# Reshaping a minibinder against a class II aldolase/adducin domain protein

The surface covered by this 64-residue minibinder consisted of an exposed strand, the loops at either end of it, and parts of the neighbouring helices. It belonged to a class II aldolase/adducin domain protein from Bacilli.

Target sequence: MLYESERKDLCTVVKTMFDRFETNAAGGNVSVRINDDHIIMTPTLMSQQKLCDLTPYDILVVTMDEEIVEGDGKLTREINMHMACYKQNKKIGCVIHAHPRDSLFLQH

Starting binder: MDVDIRVNDRGTVVVEVDGKRVEVPPGDDRRPVDGEDGPFIVFVQNRRRDERFPYSVVIAKFRN

In silico complex, binder last:
Amino acid sequence: MLYESERKDLCTVVKTMFDRFETNAAGGNVSVRINDDHIIMTPTLMSQQKLCDLTPYDILVVTMDEEIVEGDGKLTREINMHMACYKQNKKIGCVIHAHPRDSLFLQH
Amino acid sequence: MDVDIRVNDRGTVVVEVDGKRVEVPPGDDRRPVDGEDGPFIVFVQNRRRDERFPYSVVIAKFRN
């Protein structure tokens, strides 16, 4: 398995980050720059799959041309946004995309 | 890495990354931490009246 340690770490980060009710927005995705050639990235999620339940096999290894090298998931449509960040600024090592829910206590 | 993203009752997006906190109030769609070369940048988009997920939040974290 390519980048097994890094893919395990991403699973842990994602689990910790999205365990909380208020930050667990549907359609979130996270990527990490491994080197000049590859990023690793969370797959697109089905409605029953949670970001807190990923395994290293679910984490995709992706080229800078948006091609999957390894991993059992589907590439998110958000890949273009992640890649734009990495290509624009080589100092960027991680990109997090989330849709936080509006506060439950807003109304009334 | 320890990340928390939430929206408070005033519509402010609150982001914490590894103990550093950034607040992005309504009407502000970019907030770098410690300047442009800081540890991360927050972008907030789609502040529409979509009732369920009115915000798209992107955090770009630097590596050094």

The binder's sixth strand lay alongside the target strand, with binder V57, I59 and K61 forming backbone hydrogen bonds to target A98, I96, C94 and G93. Near the binder's N terminus, M1 and V3 covered a nonpolar patch that included target V13, M17 and I96.

All structures and outcomes described here were computed, and none was measured. Each variant was built on and compared with the working design, meaning the best design up to that point.

## 1. A60->L

With A60->L, the binder was predicted to hold the target more firmly. On the sixth strand, the alanine had rested against target I92, whereas leucine reached target C85 and V95. The longer side chain probably covered this nonpolar surface more fully. The change was kept.

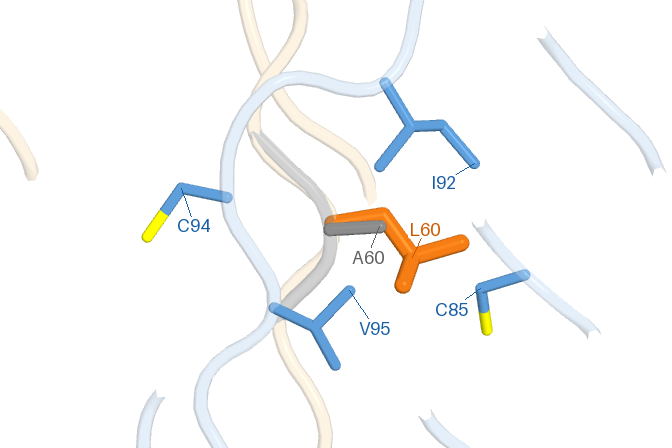
A60->L beside target C85, I92, C94 and V95, with the old side chain gray, the new one orange and target residues blue. Each close-up shows one of several predicted models, with close polar atoms joined by dashes; the text follows the consensus of the predictions, so the two can differ.

## 2. V3->M and E51->D

When V3->M and E51->D were introduced, modelled binding weakened. On the first strand, methionine met the same target residues as valine, M17 and I96. In a binder loop, E51 had leaned on target F105, but the shorter aspartate only grazed target D102. That lost packing may have mattered, although neither change was tested alone. Both were dropped.

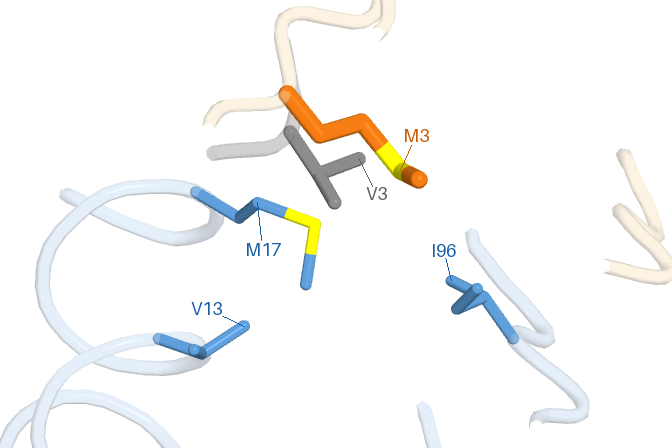
V3->M beside target V13, M17 and I96.

## 3. Y55->P and L60->E

Due to Y55->P and L60->E, the predicted interaction was reinforced. On the sixth strand of the working design, Y55 had only brushed the target. Proline rested against target P100 and made a backbone hydrogen bond to target H99. Binder E60 lay against target C85 and I92, presumably using the nonpolar stem of its side chain.

Binder R52 also moved away from target R101, possibly easing repulsion between positive charges, while backbone bonds to target D102 and S103 were lost. Neither change could be credited alone, and both joined the working design.

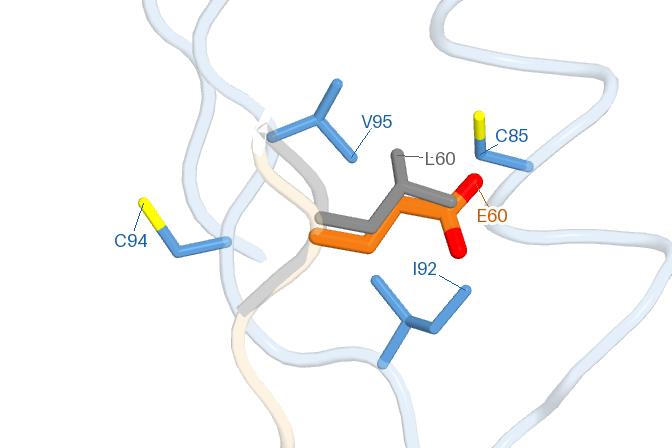
L60->E beside target C85, I92, C94 and V95.

## 4. R6->Y

In the predictions, R6->Y appeared to compromise binding. Both side chains only skimmed target N24 and P100 from the first strand, so the local contacts explained little. Binder M1, however, lost its packing against target V13 and C94, suggesting a shifted N terminus. Arginine stayed.

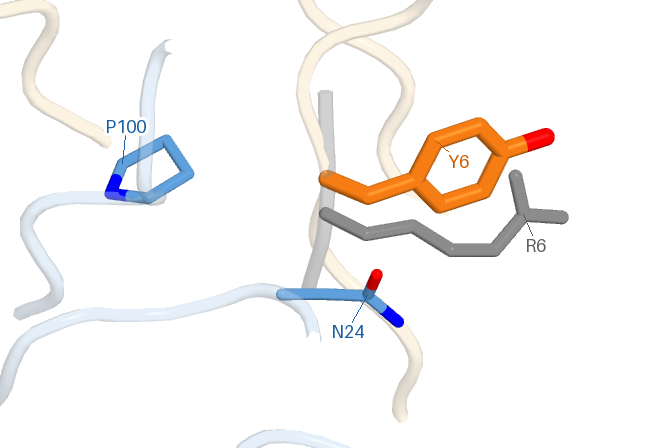
R6->Y near target N24 and P100.

## 5. D4->K and R49->Q

With D4->K and R49->Q, the modelled binder held the target less firmly. On the first strand, D4 had made only glancing contact with target M17 and R20, while lysine lay against target T16 and hydrogen-bonded to its backbone. On the fifth strand, glutamine gave up the arginine's salt bridge with target D102 and its packing against target L104. Binder M1 again left target V13 and C94. The losses seemingly outweighed the gains, and neither change was kept.

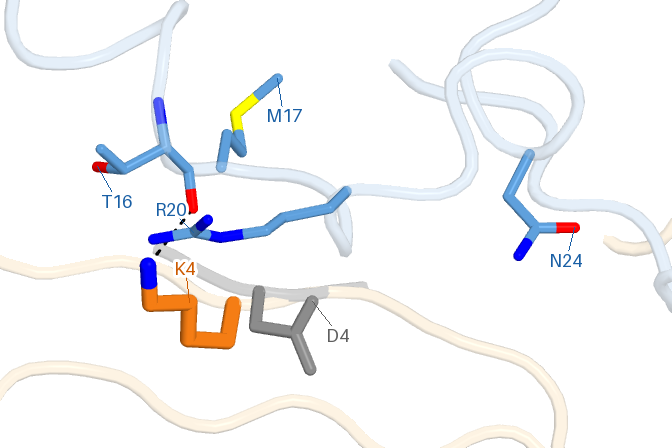
D4->K near target T16, M17, R20 and N24.

## 6. V57->T

When V57->T was introduced, predicted binding weakened sharply, and the binder could not be placed reliably. Valine had paired its backbone with target A98 and nestled against target P100. Threonine has nearly the same shape but replaces a methyl with a hydroxyl, which was probably costly to bury within the strand pairing. Valine was retained.

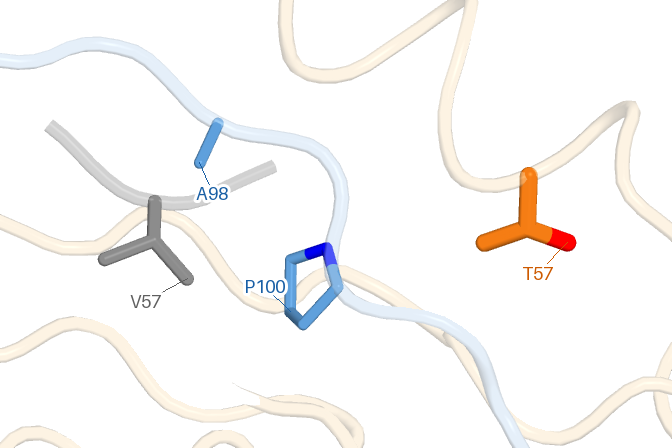
V57->T laid onto the earlier design's pose, beside target A98 and P100.

## 7. R49->V

Due to R49->V, the computed interaction was undermined. Short, uncharged valine replaced neither the salt bridge to target D102 nor the contact with target L104. Binder R48 took over the bridge, but binder M1 and V3 lost some packing. The neighbouring arginine was apparently an incomplete substitute, and R49 stayed.

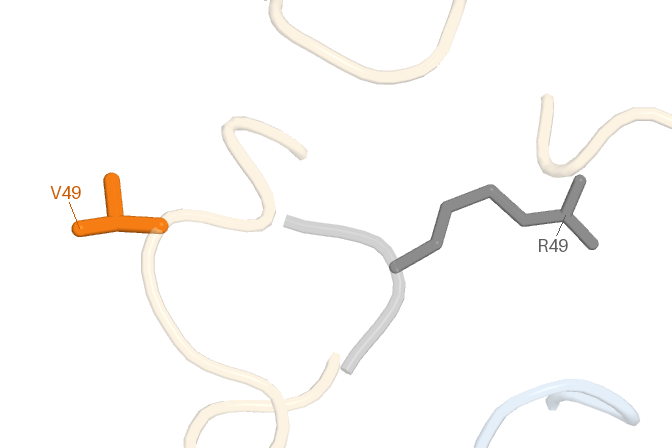
R49->V with the old binder laid onto the new pose and no target residue close enough to draw.

## 8. P54->L

According to the predictions, P54->L appeared to boost binding. Early in the sixth strand, proline had scarcely reached target H99, whereas leucine settled against target R101 and F105. Binder R52 also gained contact with target F105, and the backbone bond from binder P55 moved from target H99 to R101. Covering the aromatic ring with a larger aliphatic side chain plausibly explained the gain. The change was carried forward.

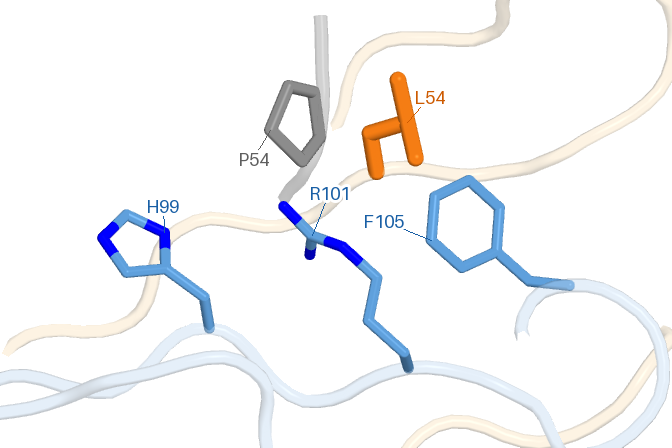
P54->L beside target H99, R101 and F105.

## 9. R6->Y on the updated working design

With R6->Y, the updated binder was predicted to hold the target less firmly. By now R6 rested against target F21, and tyrosine traded that for a faint contact with target P100. Binder R52 also lost target F105. Tyrosine had fared worse in both settings, perhaps because the flexible arginine was easier to accommodate. The change was discarded.

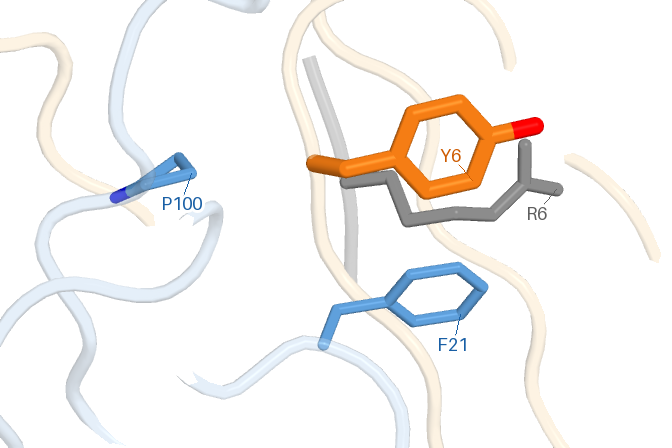
R6->Y near target F21 and P100.

## 10. D2->Q and V7->H

Once D2->Q and V7->H were introduced, computed binding weakened. Neutral glutamine removed the salt bridge between the binder's N-terminal loop and target R20. On the first strand, histidine kept valine's contacts with target P100, R101 and D102 and added a backbone bond to target S103. Meanwhile, binder R52 and L54 both left target F105. Either change could have been responsible, and neither was kept.

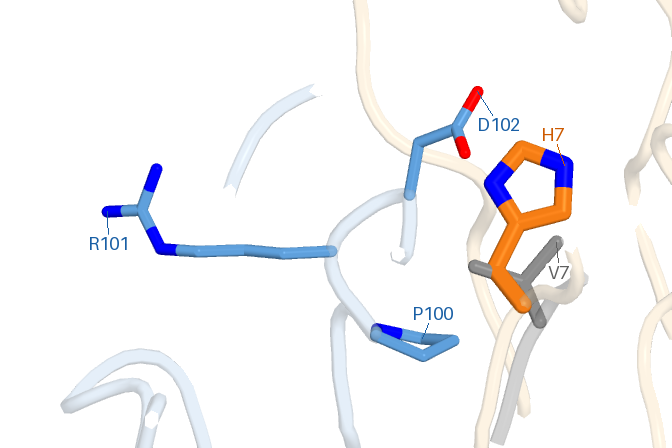
V7->H beside target P100, R101 and D102.

## 11. N8->Y

Due to N8->Y, the predicted interaction was severely undermined. This first-strand asparagine had only brushed target D102. Tyrosine reached target L106, but binder R52 and L54 came away from target F105, so the new contact may have displaced more useful ones. The working design was unchanged.

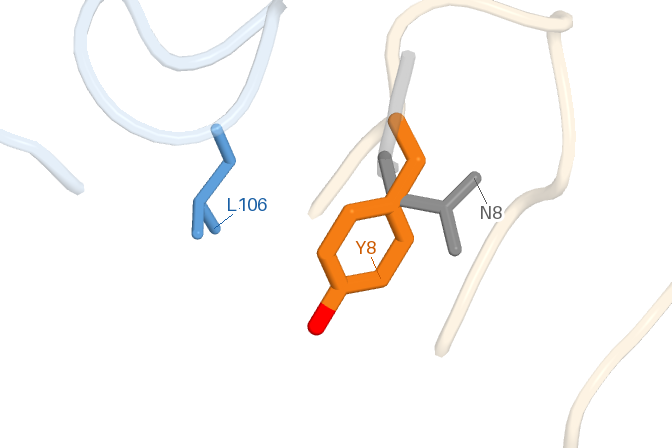
N8->Y beside target L106.

## 12. I59->K and K61->R

In the modelling, I59->K with K61->R appeared to compromise binding greatly, leaving no dependable arrangement of the complex. Both original residues had paired with the target strand, and binder I59 had also pressed against target I96. Putting a charge into that nonpolar contact seemed a likelier cause than exchanging two basic residues, but the effects were not separated. Both changes were dropped.

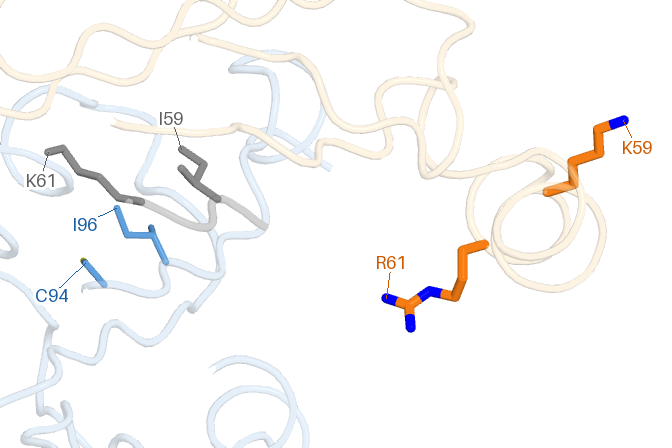
I59->K and K61->R laid onto the earlier design's pose, beside target C94 and I96.

## 13. N8->D

With N8->D, the binder was expected to hold the target far less firmly. Like asparagine, aspartate only grazed target D102, but its negative charge may have repelled that residue. Binder M1 and R52 also lost packing. So faint a local contact did not readily explain so large a loss, and N8 was retained.

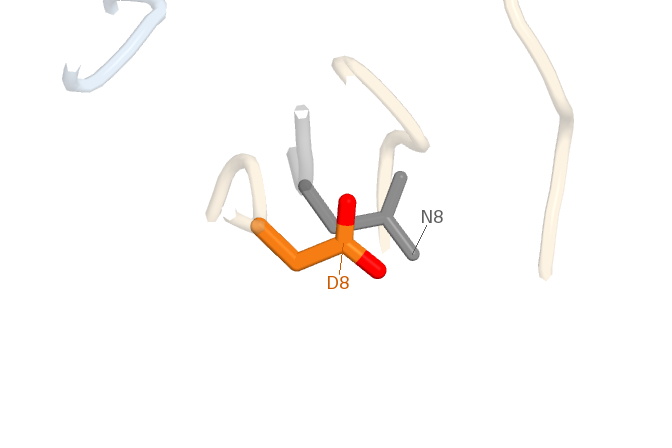
N8->D, with no target residue close enough to draw.

## 14. P55->D and E60->M

When P55->D and E60->M were introduced, predicted binding fell steeply. Methionine met target C85 and I92 just as glutamate had. Aspartate lost proline's packing against target P100, its backbone bond went to target H99 instead of R101, and binder L54 left target F105. The contacts pointed toward position 55 without proving it responsible. Neither change was adopted.

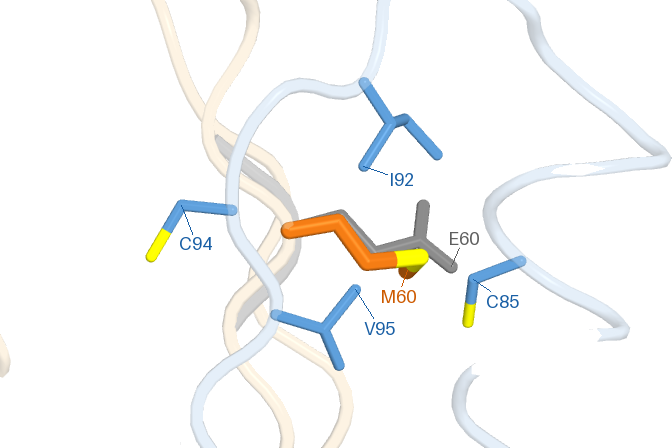
E60->M beside target C85, I92, C94 and V95.

## 15. L54->F and I59->M

Due to L54->F and I59->M, the modelled interaction was badly undermined. Phenylalanine made no lasting contact where leucine had covered target R101 and F105, while methionine preserved both the backbone bond and the packing with target I96. The ring may have fitted poorly, or the strand may have missed the branched isoleucine. Both changes were set aside.

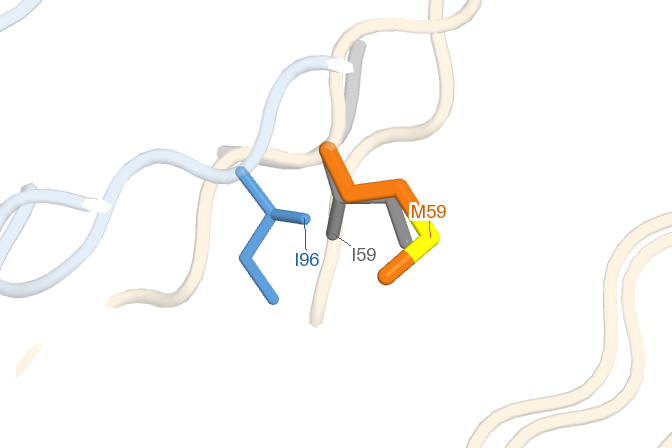
I59->M beside target I96.

## 16. N46->R

As computed, N46->R appeared to compromise binding severely. Neither residue engaged the target steadily from this fifth-strand position, yet binder R52 and L54 lost target F105, and binder P55 lost its bond to target R101. The effect was presumably indirect, and the contacts did not reveal its cause. Asparagine stayed.

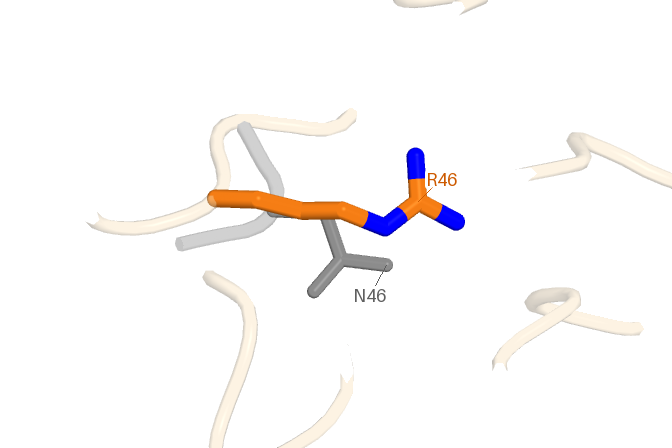
N46->R, with no target residue near enough to be shown.

## The final design and what the target wanted

The best design overall was variant 8, which differed from the start by P54->L, Y55->P and A60->E. It was predicted to bind far better than the starting binder, and its interface was modelled with confidence.

Final binder: MDVDIRVNDRGTVVVEVDGKRVEVPPGDDRRPVDGEDGPFIVFVQNRRRDERFLPSVVIEKFRN

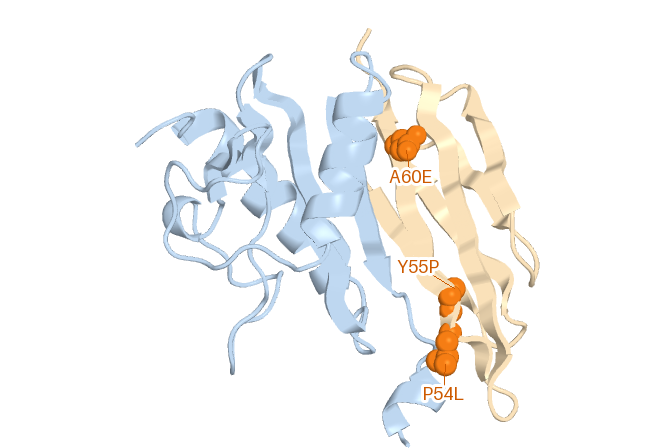
The whole final complex, with the target pale blue, the binder pale orange and side chains that differ from the start as orange spheres.

The predictions favored a binder strand paired with the target's backbone through positions 57, 59 and 61, with branched nonpolar side chains at 57 and 59. Near target P100 and F105, they favored binder P55 and L54. At binder position 60, leucine outperformed alanine, while glutamate was favored together with P55 and never tested alone.

Around this core, the favored design kept nonpolar M1 and V3 against target I96, binder R6 against target F21, and salt bridges from binder D2 and R49 to target R20 and D102, respectively. The predictions argued against a hydroxyl at binder position 57, tyrosine at 6 and removing the arginine at 49. Paired changes also cast doubt on lysine at 59, aspartate at 55 and phenylalanine at 54. Finally, the predictions strongly favored keeping binder N8 and N46, even though they made little or no contact with the target.